The most distinctive feature of this site is a tryptophan on a target helix, flanked by a tyrosine and a run of basic residues. The target is an RNA-binding protein from Chloroflexota, and the chain shown may be only one of its domains. The binder is a 64-residue helical minibinder. The binding labels rest on how predicted structures scored at the interface, so structures and outcomes alike are computed, not measured. Whether any design really binds is unknown.

Target sequence: MTFQLTLHLKREHFEQIERGEKEFDFRLKTPYWQKHLINKEYKTIRLLCGYPKRGEKSREMLVRYRGWLPKIILHPHFGKKPVHVFAIRVHDRIQ

Starting binder sequence: MFEEYYENFSREDFVDFVMKENPEIVDIMAEDGYSKEEIKEKLFEELKDDLKENYDYYKKYILQ

Predicted structure:
């Protein structure tokens, strides 16, 4: 049993959170994310910069888990149509 | 390992499902130089225990 949620982020998004410029990380409202977020209790989120290969160091941040909000967004990464997402709060940095 | 974990769907079906549900992680791994086959291998290794613990969940959505 783990109380920590791990999220890999694009470098741009990781750096925005690091600078306090980004409050939410968006994940598609799919069965996969429903399983991992609905009725789940975490204490912290481990944010990782990219997905480094073996032998490469990965930058990371630790934030307090403050839940998520349902949202509908229009985002180029997720296509042209509005999509339902989990907006996971990532602003409450521990380190 | 072959038994009930793959009886209703293949390992390939499972990782394909995970990749469809998580396009952002696929993009992130690709940007860091992972090939498609490396992505599939890595995702399976990280999620094989979740597959075991939640087999009926994955079966439901993969086979529907």
């Amino acid at each position: 049993m783990t109380f920590q949620l791990t999220l890999h982020l694009k470098r741009e998004h990781f750096e925005q959170i690091e600078r306090g410029e980004k409050e939410f990380d968006f994940r598609l409202k799919t069965p996969y994310w429903q399983k991992h977020l609905i009725n789940k209790e975490y204490k912290t989120i481990r944010l990782l910069c990219g997905y480094p290969k073996r032998g490469e160091k990965s930058r990371e941040m630790l934030v307090r888990y403050r839940g998520w909000l349902p949202k509908i967004i229009l985002h180029p990464h997720f296509g042209k149509k509005p999509v339902h997402v989990f907006a996971i709060r990532v602003h409450d940095r521990i380190q | 390992m072959f038994e009930e974990y793959y009886e209703n769907f293949s390992r390939e079906d499972f990782v394909d499902f995970v990749m469809k549900e998580n396009p952002e992680i696929v993009d992130i791994m690709a940007e860091d130089g992972y090939s498609k086959e490396e992505i599939k291998e890595k995702l399976f290794e990280e999620l094989k225990d979740d597959l075991k613990e939640n087999y009926d969940y994955y079966k439901k959505y993969i086979l529907q």

The tryptophan is W33 of the target. It lies near P31, Y32, K35 and H36, while Y51 and K53 sit in a separate loop and K10, R11, R27 and R59 add positive charge. In the starting model, binder helix 3 ran along H8, K10 and Y51, with I28 packed among them. Binder E21 and N22 met T30, Y32 and W33, and binder helix 4 reached P31 and K35 through Y57. The starting binder was the first lead.

### Design 1: N22G, Y34D, E46Y

Three binder substitutions were made together. N22, in the loop before helix 3, packed on target Y32 and hydrogen-bonded to W33. Y34, in the next loop, packed on Y51 and K53 and hydrogen-bonded to the backbone of P52. E46, on helix 4, hydrogen-bonded to Y51.

The effect of the combination on binding was predicted to be negative, and the lead was unchanged. None of the new side chains could be placed reliably. Y34D gave up an aromatic ring beside Y51, which may have contributed.

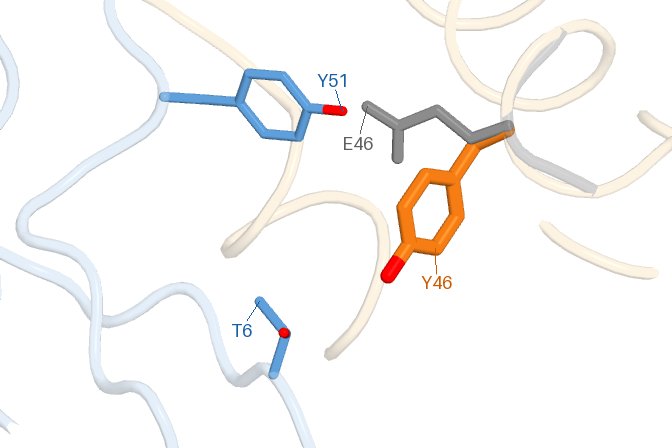
Close-up of E46Y laid onto the earlier design's pose, with the old side chain in gray, the new one in orange and target residues T6 and Y51 in blue. Here and below, any dashes link polar atoms that lie close in one sampled model; the description keeps to bonds found in a majority of the models.

### Design 2: E21V, N22Q, L47I

E21, at the end of binder helix 2, hydrogen-bonded to target T30 and packed on T30 and Y32. N22 packed on Y32 and hydrogen-bonded to W33. L47, on helix 4, made only slight contact with Y32.

Relative to the current lead, the combination was predicted to favor complex formation with the target, by a large margin. It became the new lead. V21 packed on P31, and its backbone hydrogen-bonded to T30 and to the backbone of Y32. Q22 still packed on Y32, while I47 had no lasting contact. Elsewhere, E24 gained a hydrogen bond to W33. The longer glutamine may have suited the Y32 surface, but the three effects were not separated.

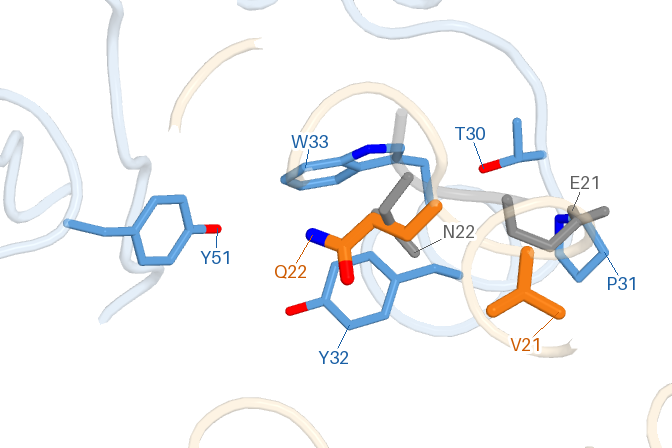
Close-up of E21V and N22Q with target residues T30, P31, Y32, W33 and Y51.

### Design 3: Y57F

Y57, on binder helix 4, packed on target P31 and K35 and hydrogen-bonded to the backbone of P31.

The flag on Y57F was a possible no-op for affinity: predicted binding was about the same, and the lead was retained. F57 kept the packing on P31 and K35 without the hydrogen bond. The aromatic ring probably mattered more here than the hydroxyl.

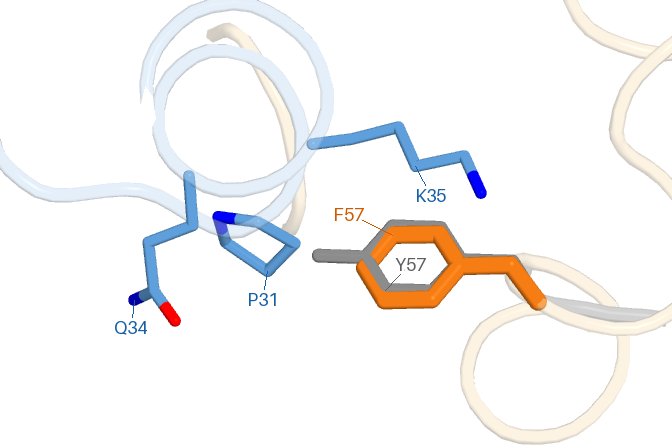
Close-up of Y57F with target residues P31, Q34 and K35.

### Design 4: I28T, D32G, E46S

I28, on binder helix 3, packed on target G50 and Y51. D32, at the end of that helix, packed on G50 and hydrogen-bonded to the backbone of Y51. E46 packed on Y51 from helix 4.

Following these substitutions, the complex with the target was predicted to be far less stable, and the lead stood. The model gave no dependable placement for the new residues. I28T replaced a greasy side chain with a smaller, more polar one, a plausible part of the loss.

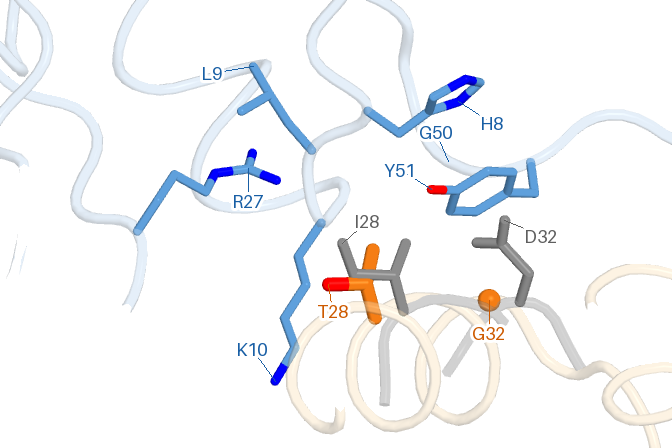
Close-up of I28T and D32G laid onto the earlier design's pose, with target residues H8, L9, K10, R27, G50 and Y51.

### Design 5: E24M, K42L, Y58A

E24, on binder helix 3, formed a salt bridge with target R27 and both packed on and hydrogen-bonded to W33. K42, on helix 4, packed on Y51. Y58, further along helix 4, lightly touched Y32, K35 and H36.

The triple variant probably bound much less strongly, according to the prediction, so it was not carried forward. Its contacts were too uncertain to assign. Methionine cannot replace glutamate's charge opposite R27, which may explain part of the result.

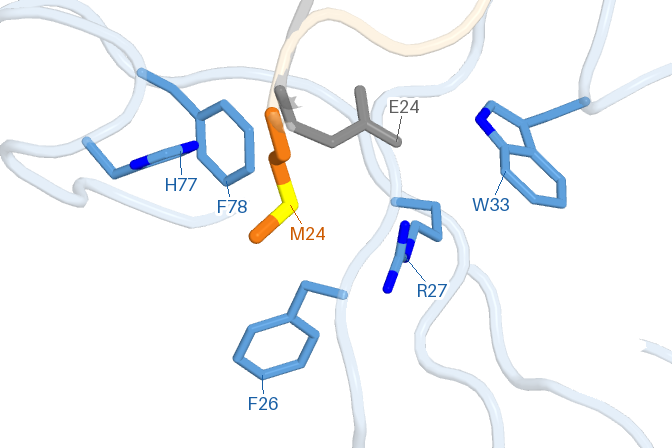
Close-up of E24M with target residues F26, R27, W33, H77 and F78.

### Design 6: E24S, K42M, Y57L

E24 again held the salt bridge with target R27 and the contacts with W33, and K42 packed on Y51. Y57 packed on P31 and K35 and hydrogen-bonded to the backbone of P31.

The effect of the combination on binding was predicted to be strongly negative, and the lead remained in place. No trustworthy contacts emerged for the three new residues. Serine, like methionine, lacks the charge to pair with R27, though Y57L also removed an aromatic ring.

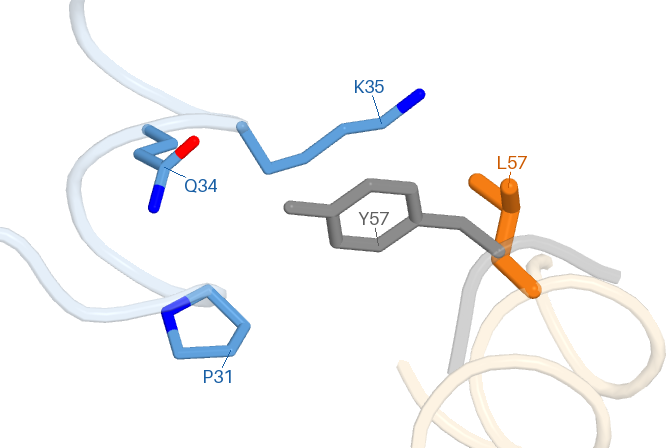
Close-up of Y57L laid onto the earlier design's pose, with target residues P31, Q34 and K35.

### Design 7: I28L

This single substitution tested I28, which packed on target G50 and Y51.

Relative to the current lead, I28L was predicted to strongly disfavor complex formation with the target, and it was dropped. L28 packed on H8, L9, K10 and Y51, and D32 gained a salt bridge with R59. Against that, E24 lost its hydrogen bond to W33 and V21 its backbone bond with Y32. Leucine is equally greasy but branches differently, so shape may matter here; the contact changes alone do not account for so large a loss.

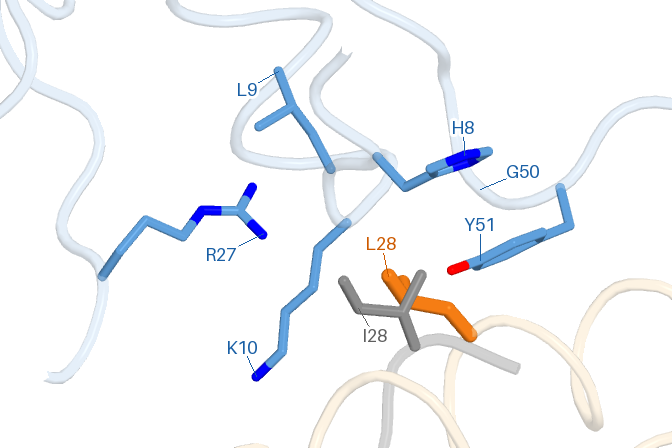
Close-up of I28L with target residues H8, L9, K10, R27, G50 and Y51.

### Design 8: I28H, N54D, Y58Q

I28 packed on target G50 and Y51. On binder helix 4, N54 packed on K35, and Y58 lightly touched Y32, K35 and H36.

The flag on this combination was a possible affinity loss, predicted to be large, and the lead was kept. The new side chains had no well-defined positions. I28H put a polar ring where a greasy side chain had packed, one possible cause among three.

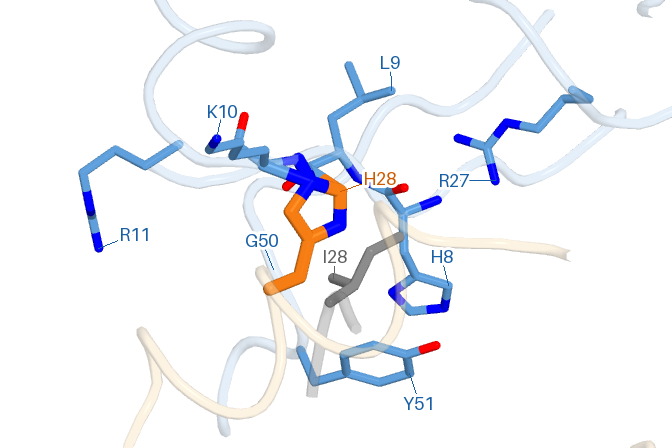
Close-up of I28H with target residues H8, L9, K10, R11, R27, G50 and Y51.

### Design 9: V21M, M29D, K42V

V21 packed on target P31, with backbone hydrogen bonds to T30 and Y32. M29, on binder helix 3, and K42, on helix 4, both packed on Y51.

Following these substitutions, the complex with the target was predicted to be far less stable, and the lead did not change. The replacement contacts could not be resolved. M29D exchanged a greasy side chain for a charged one against Y51's ring, which may have been unfavorable.

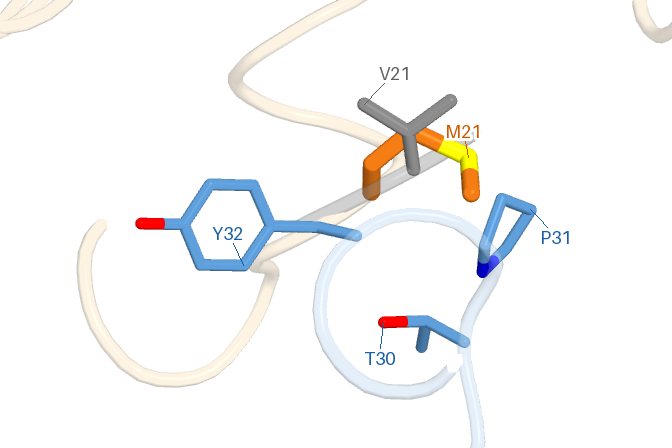
Close-up of V21M laid onto the earlier design's pose, with target residues T30, P31 and Y32.

### Design 10: D27E, Y34E, D50T

D27, on binder helix 3, made only passing contact with target K10. Y34 packed on Y51 and K53 and hydrogen-bonded to their backbones. D50, on helix 4, hydrogen-bonded to H36.

The triple variant was predicted to bind much less strongly, and the lead carried on. The modelled interface was too unsure to show what replaced the old contacts. As with Y34D, Y34E removed an aromatic ring from beside Y51, but its share of the loss is unknown.

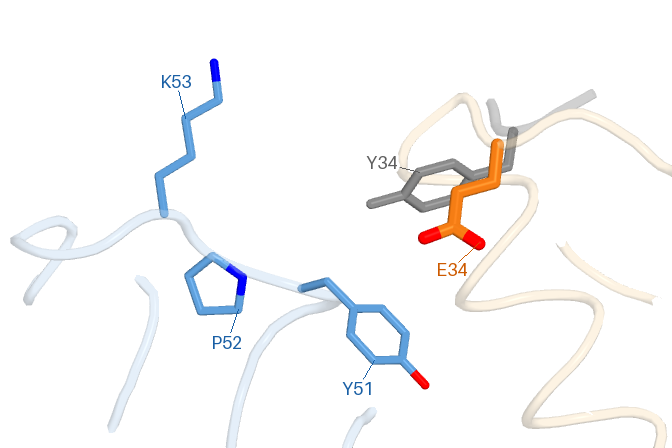
Close-up of Y34E with target residues Y51, P52 and K53.

### Design 11: E46Y, Y57F, Y58W

E46 packed on target Y51. Y57 packed on P31 and K35 and hydrogen-bonded to the backbone of P31, while Y58 lightly touched Y32, K35 and H36.

The effect of the combination on binding was predicted to be strongly negative, leaving the lead as it was. No new contact could be assigned with confidence. Because Y57F alone had been nearly neutral, the loss more likely came from E46Y, Y58W or the combination; both add bulk.

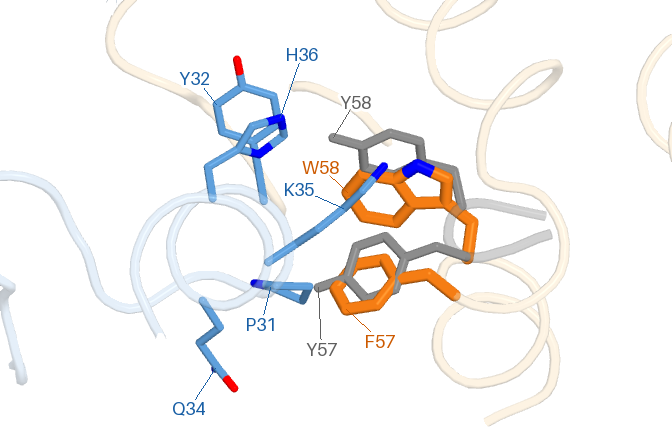
Close-up of Y57F and Y58W with target residues P31, Y32, Q34, K35 and H36.

### Design 12: V21H, Y58R, Y61E

V21 packed on target P31, with backbone hydrogen bonds to T30 and Y32. Y58 lightly touched Y32, K35 and H36, and Y61, near the end of binder helix 4, packed on P31.

Relative to the current lead, the combination was predicted to strongly disfavor complex formation with the target, and it was set aside. H21 kept its backbone hydrogen bond to T30 and packed on Y32, but R58 and E61 held no lasting contact. D50 also lost its hydrogen bond to H36. Y58R brought positive charge toward basic K35, a possible source of repulsion.

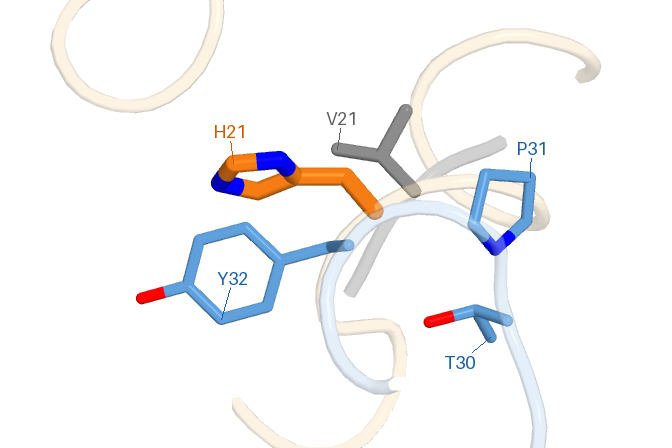
Close-up of V21H with target residues T30, P31 and Y32.

### Design 13: V21E

This single substitution restored the starting residue at position 21. V21 had packed on target P31, with backbone hydrogen bonds to T30 and Y32.

The flag on V21E was a possible affinity gain, predicted to be clear, and the design became the new lead. E21 kept the backbone hydrogen bond to T30, packed on P31 and Y32, and used its side chain to hydrogen-bond to the backbone of Y32. That last contact is beyond valine's side chain and may explain the gain, even though E24 lost its hydrogen bond to W33.

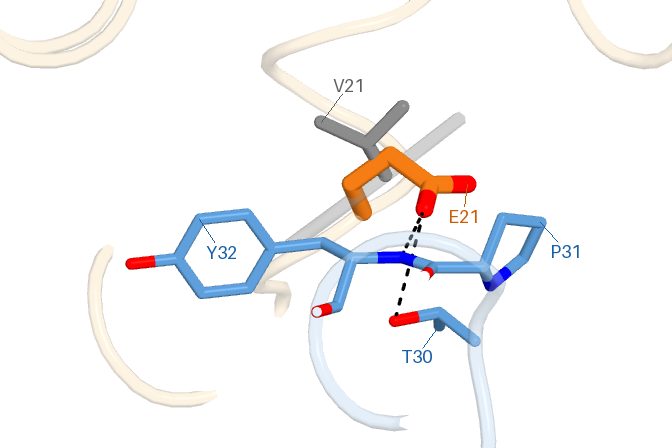
Close-up of V21E with target residues T30, P31 and Y32.

### Design 14: I47L, K52E, Y57F

I47, on binder helix 4, packed on target Y32. K52, on the same helix, had no lasting contact. Y57 packed on P31 and K35 and hydrogen-bonded to the backbone of P31.

Following these substitutions, the complex with the target was predicted to be less stable, and the lead was not replaced. F57 packed on P31, Y32 and K35, but L47 only grazed Y32 and E52 touched nothing steadily. N54 lost a hydrogen bond to K35. The weaker contact at position 47 may have contributed, but the contacts do not settle the cause.

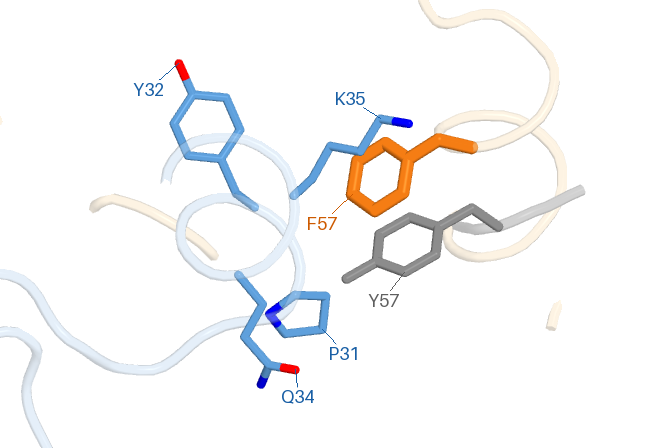
Close-up of Y57F with target residues P31, Y32, Q34 and K35.

### Design 15: Q22V, E31D, I47L

Q22 and I47 both packed on target Y32. E31, on binder helix 3, had slight contact with K10 and R11.

The triple variant was predicted to bind much less strongly, and the lead was retained. The binder shifted on the target. V22 and L47 lost steady contact, although D31 packed on K10 and hydrogen-bonded to the backbone of R11. E21 exchanged its contacts with T30, P31 and the Y32 backbone for a hydrogen bond to W33. Valine is shorter than glutamine and lacks its polar group, which may have weakened the hold on Y32.

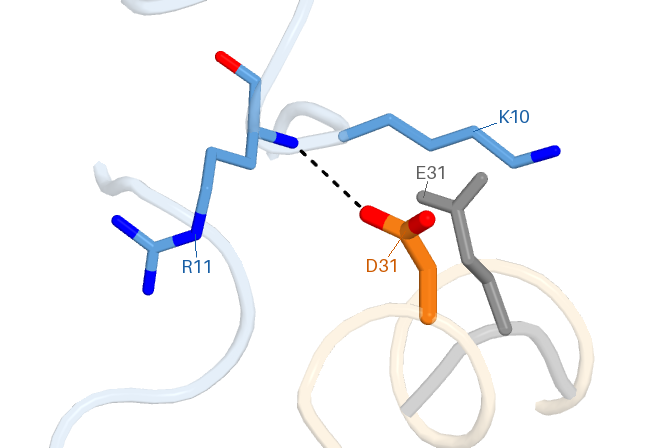
Close-up of E31D with target residues K10 and R11.

### Design 16: M29S, I47L, Y57F

M29 packed on target Y51, and I47 packed on Y32. Y57 packed on P31 and K35 and hydrogen-bonded to the backbone of P31.

The effect of the combination on binding was predicted to be positive, and it became the new lead. S29 still packed on Y51, L47 only brushed Y32, and F57 packed on P31, Y32 and K35. Q22 gained a hydrogen bond to Y32 and packing on W33, while E24 formed a salt bridge with R27. The retained aromatic ring at position 57 may have helped, but no single substitution can be credited.

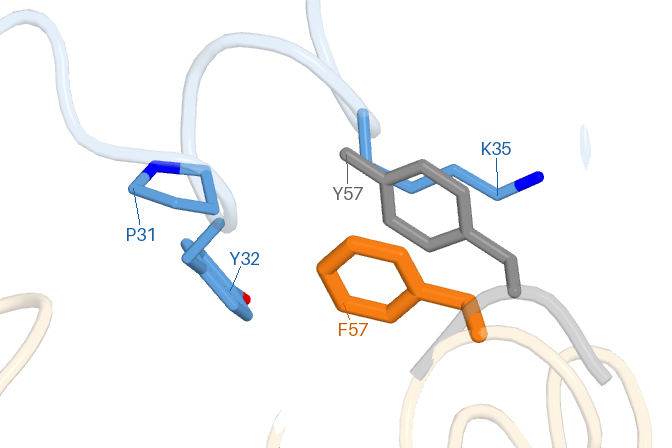
Close-up of Y57F, with the old binder laid onto the new pose and target residues P31, Y32 and K35.

### Design 17: D50Q

D50, on binder helix 4, packed on target H36 and hydrogen-bonded to it.

Relative to the current lead, D50Q was predicted to strongly disfavor complex formation with the target, so the lead stayed. Q50 had no reliable position. Glutamine is polar but uncharged, so the loss of negative charge beside H36 is a likely reason.

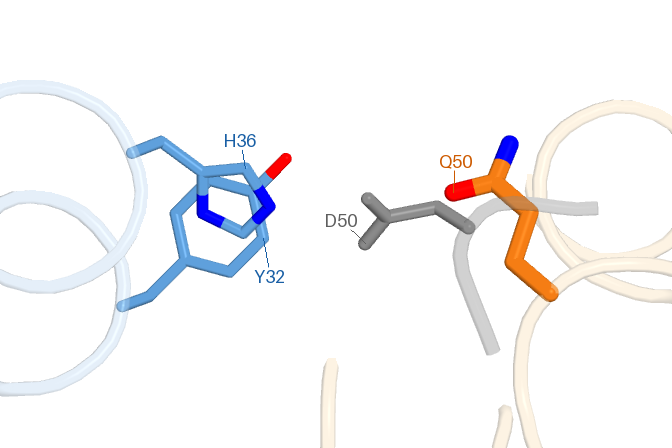
Close-up of D50Q laid onto the earlier design's pose, with target residues Y32 and H36.

### The best design

The design carrying M29S, I47L and Y57F remained the overall best, with predicted binding far stronger than the start. Since positions 21 and 47 had returned to their original residues, it differed from the starting binder only by N22Q, M29S and Y57F.

Final binder sequence: MFEEYYENFSREDFVDFVMKEQPEIVDISAEDGYSKEEIKEKLFEELKDDLKENYDFYKKYILQ

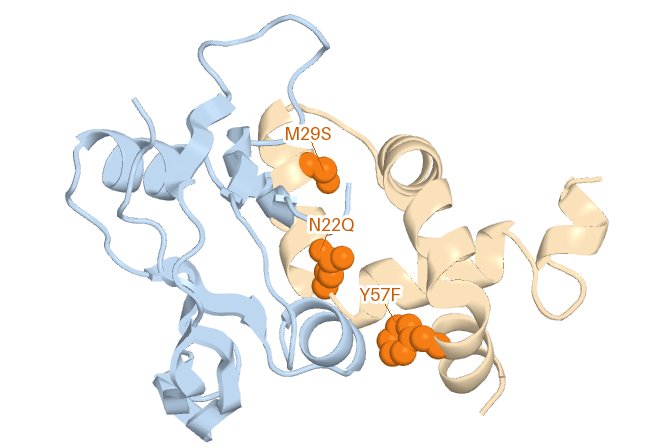
The whole final complex, with the target in pale blue, the binder in pale orange and the side chains that differ from the start as orange spheres.

### What this target wants from a binder

The predictions favor a greasy core flanked by acidic residues. Binder I28 carried the packing against target H8, L9, K10, G50 and Y51. Isoleucine was the best choice tried: leucine alone was strongly disfavored, and threonine and histidine appeared only in losing combinations.

Negative charge suited the basic surroundings. D50 faced H36, and glutamine alone was a poor substitute. E24 paired with R27, E31 with K10 and D32 with R59; changes at these three positions came only in losing combinations, so their separate value is less certain. At position 21, glutamate was favored over valine in a direct test.

Around Y32 and W33, the predictions favor glutamine at position 22, though its benefit was never isolated. Position 57 should keep an aromatic ring over P31 and K35; phenylalanine and tyrosine were nearly equal when compared alone. Tyrosines 34, 58 and 61 are also best kept, with the caution that every replacement was tested alongside others. Serine at position 29 was compatible with the best design, whereas aspartate appeared in a losing one.

The changes to avoid are reshaping I28, neutralizing D50 and, more tentatively, removing the charge of E24 or adding positive charge near K35. Position 47 gave no clear preference, since leucine appeared in both gains and losses.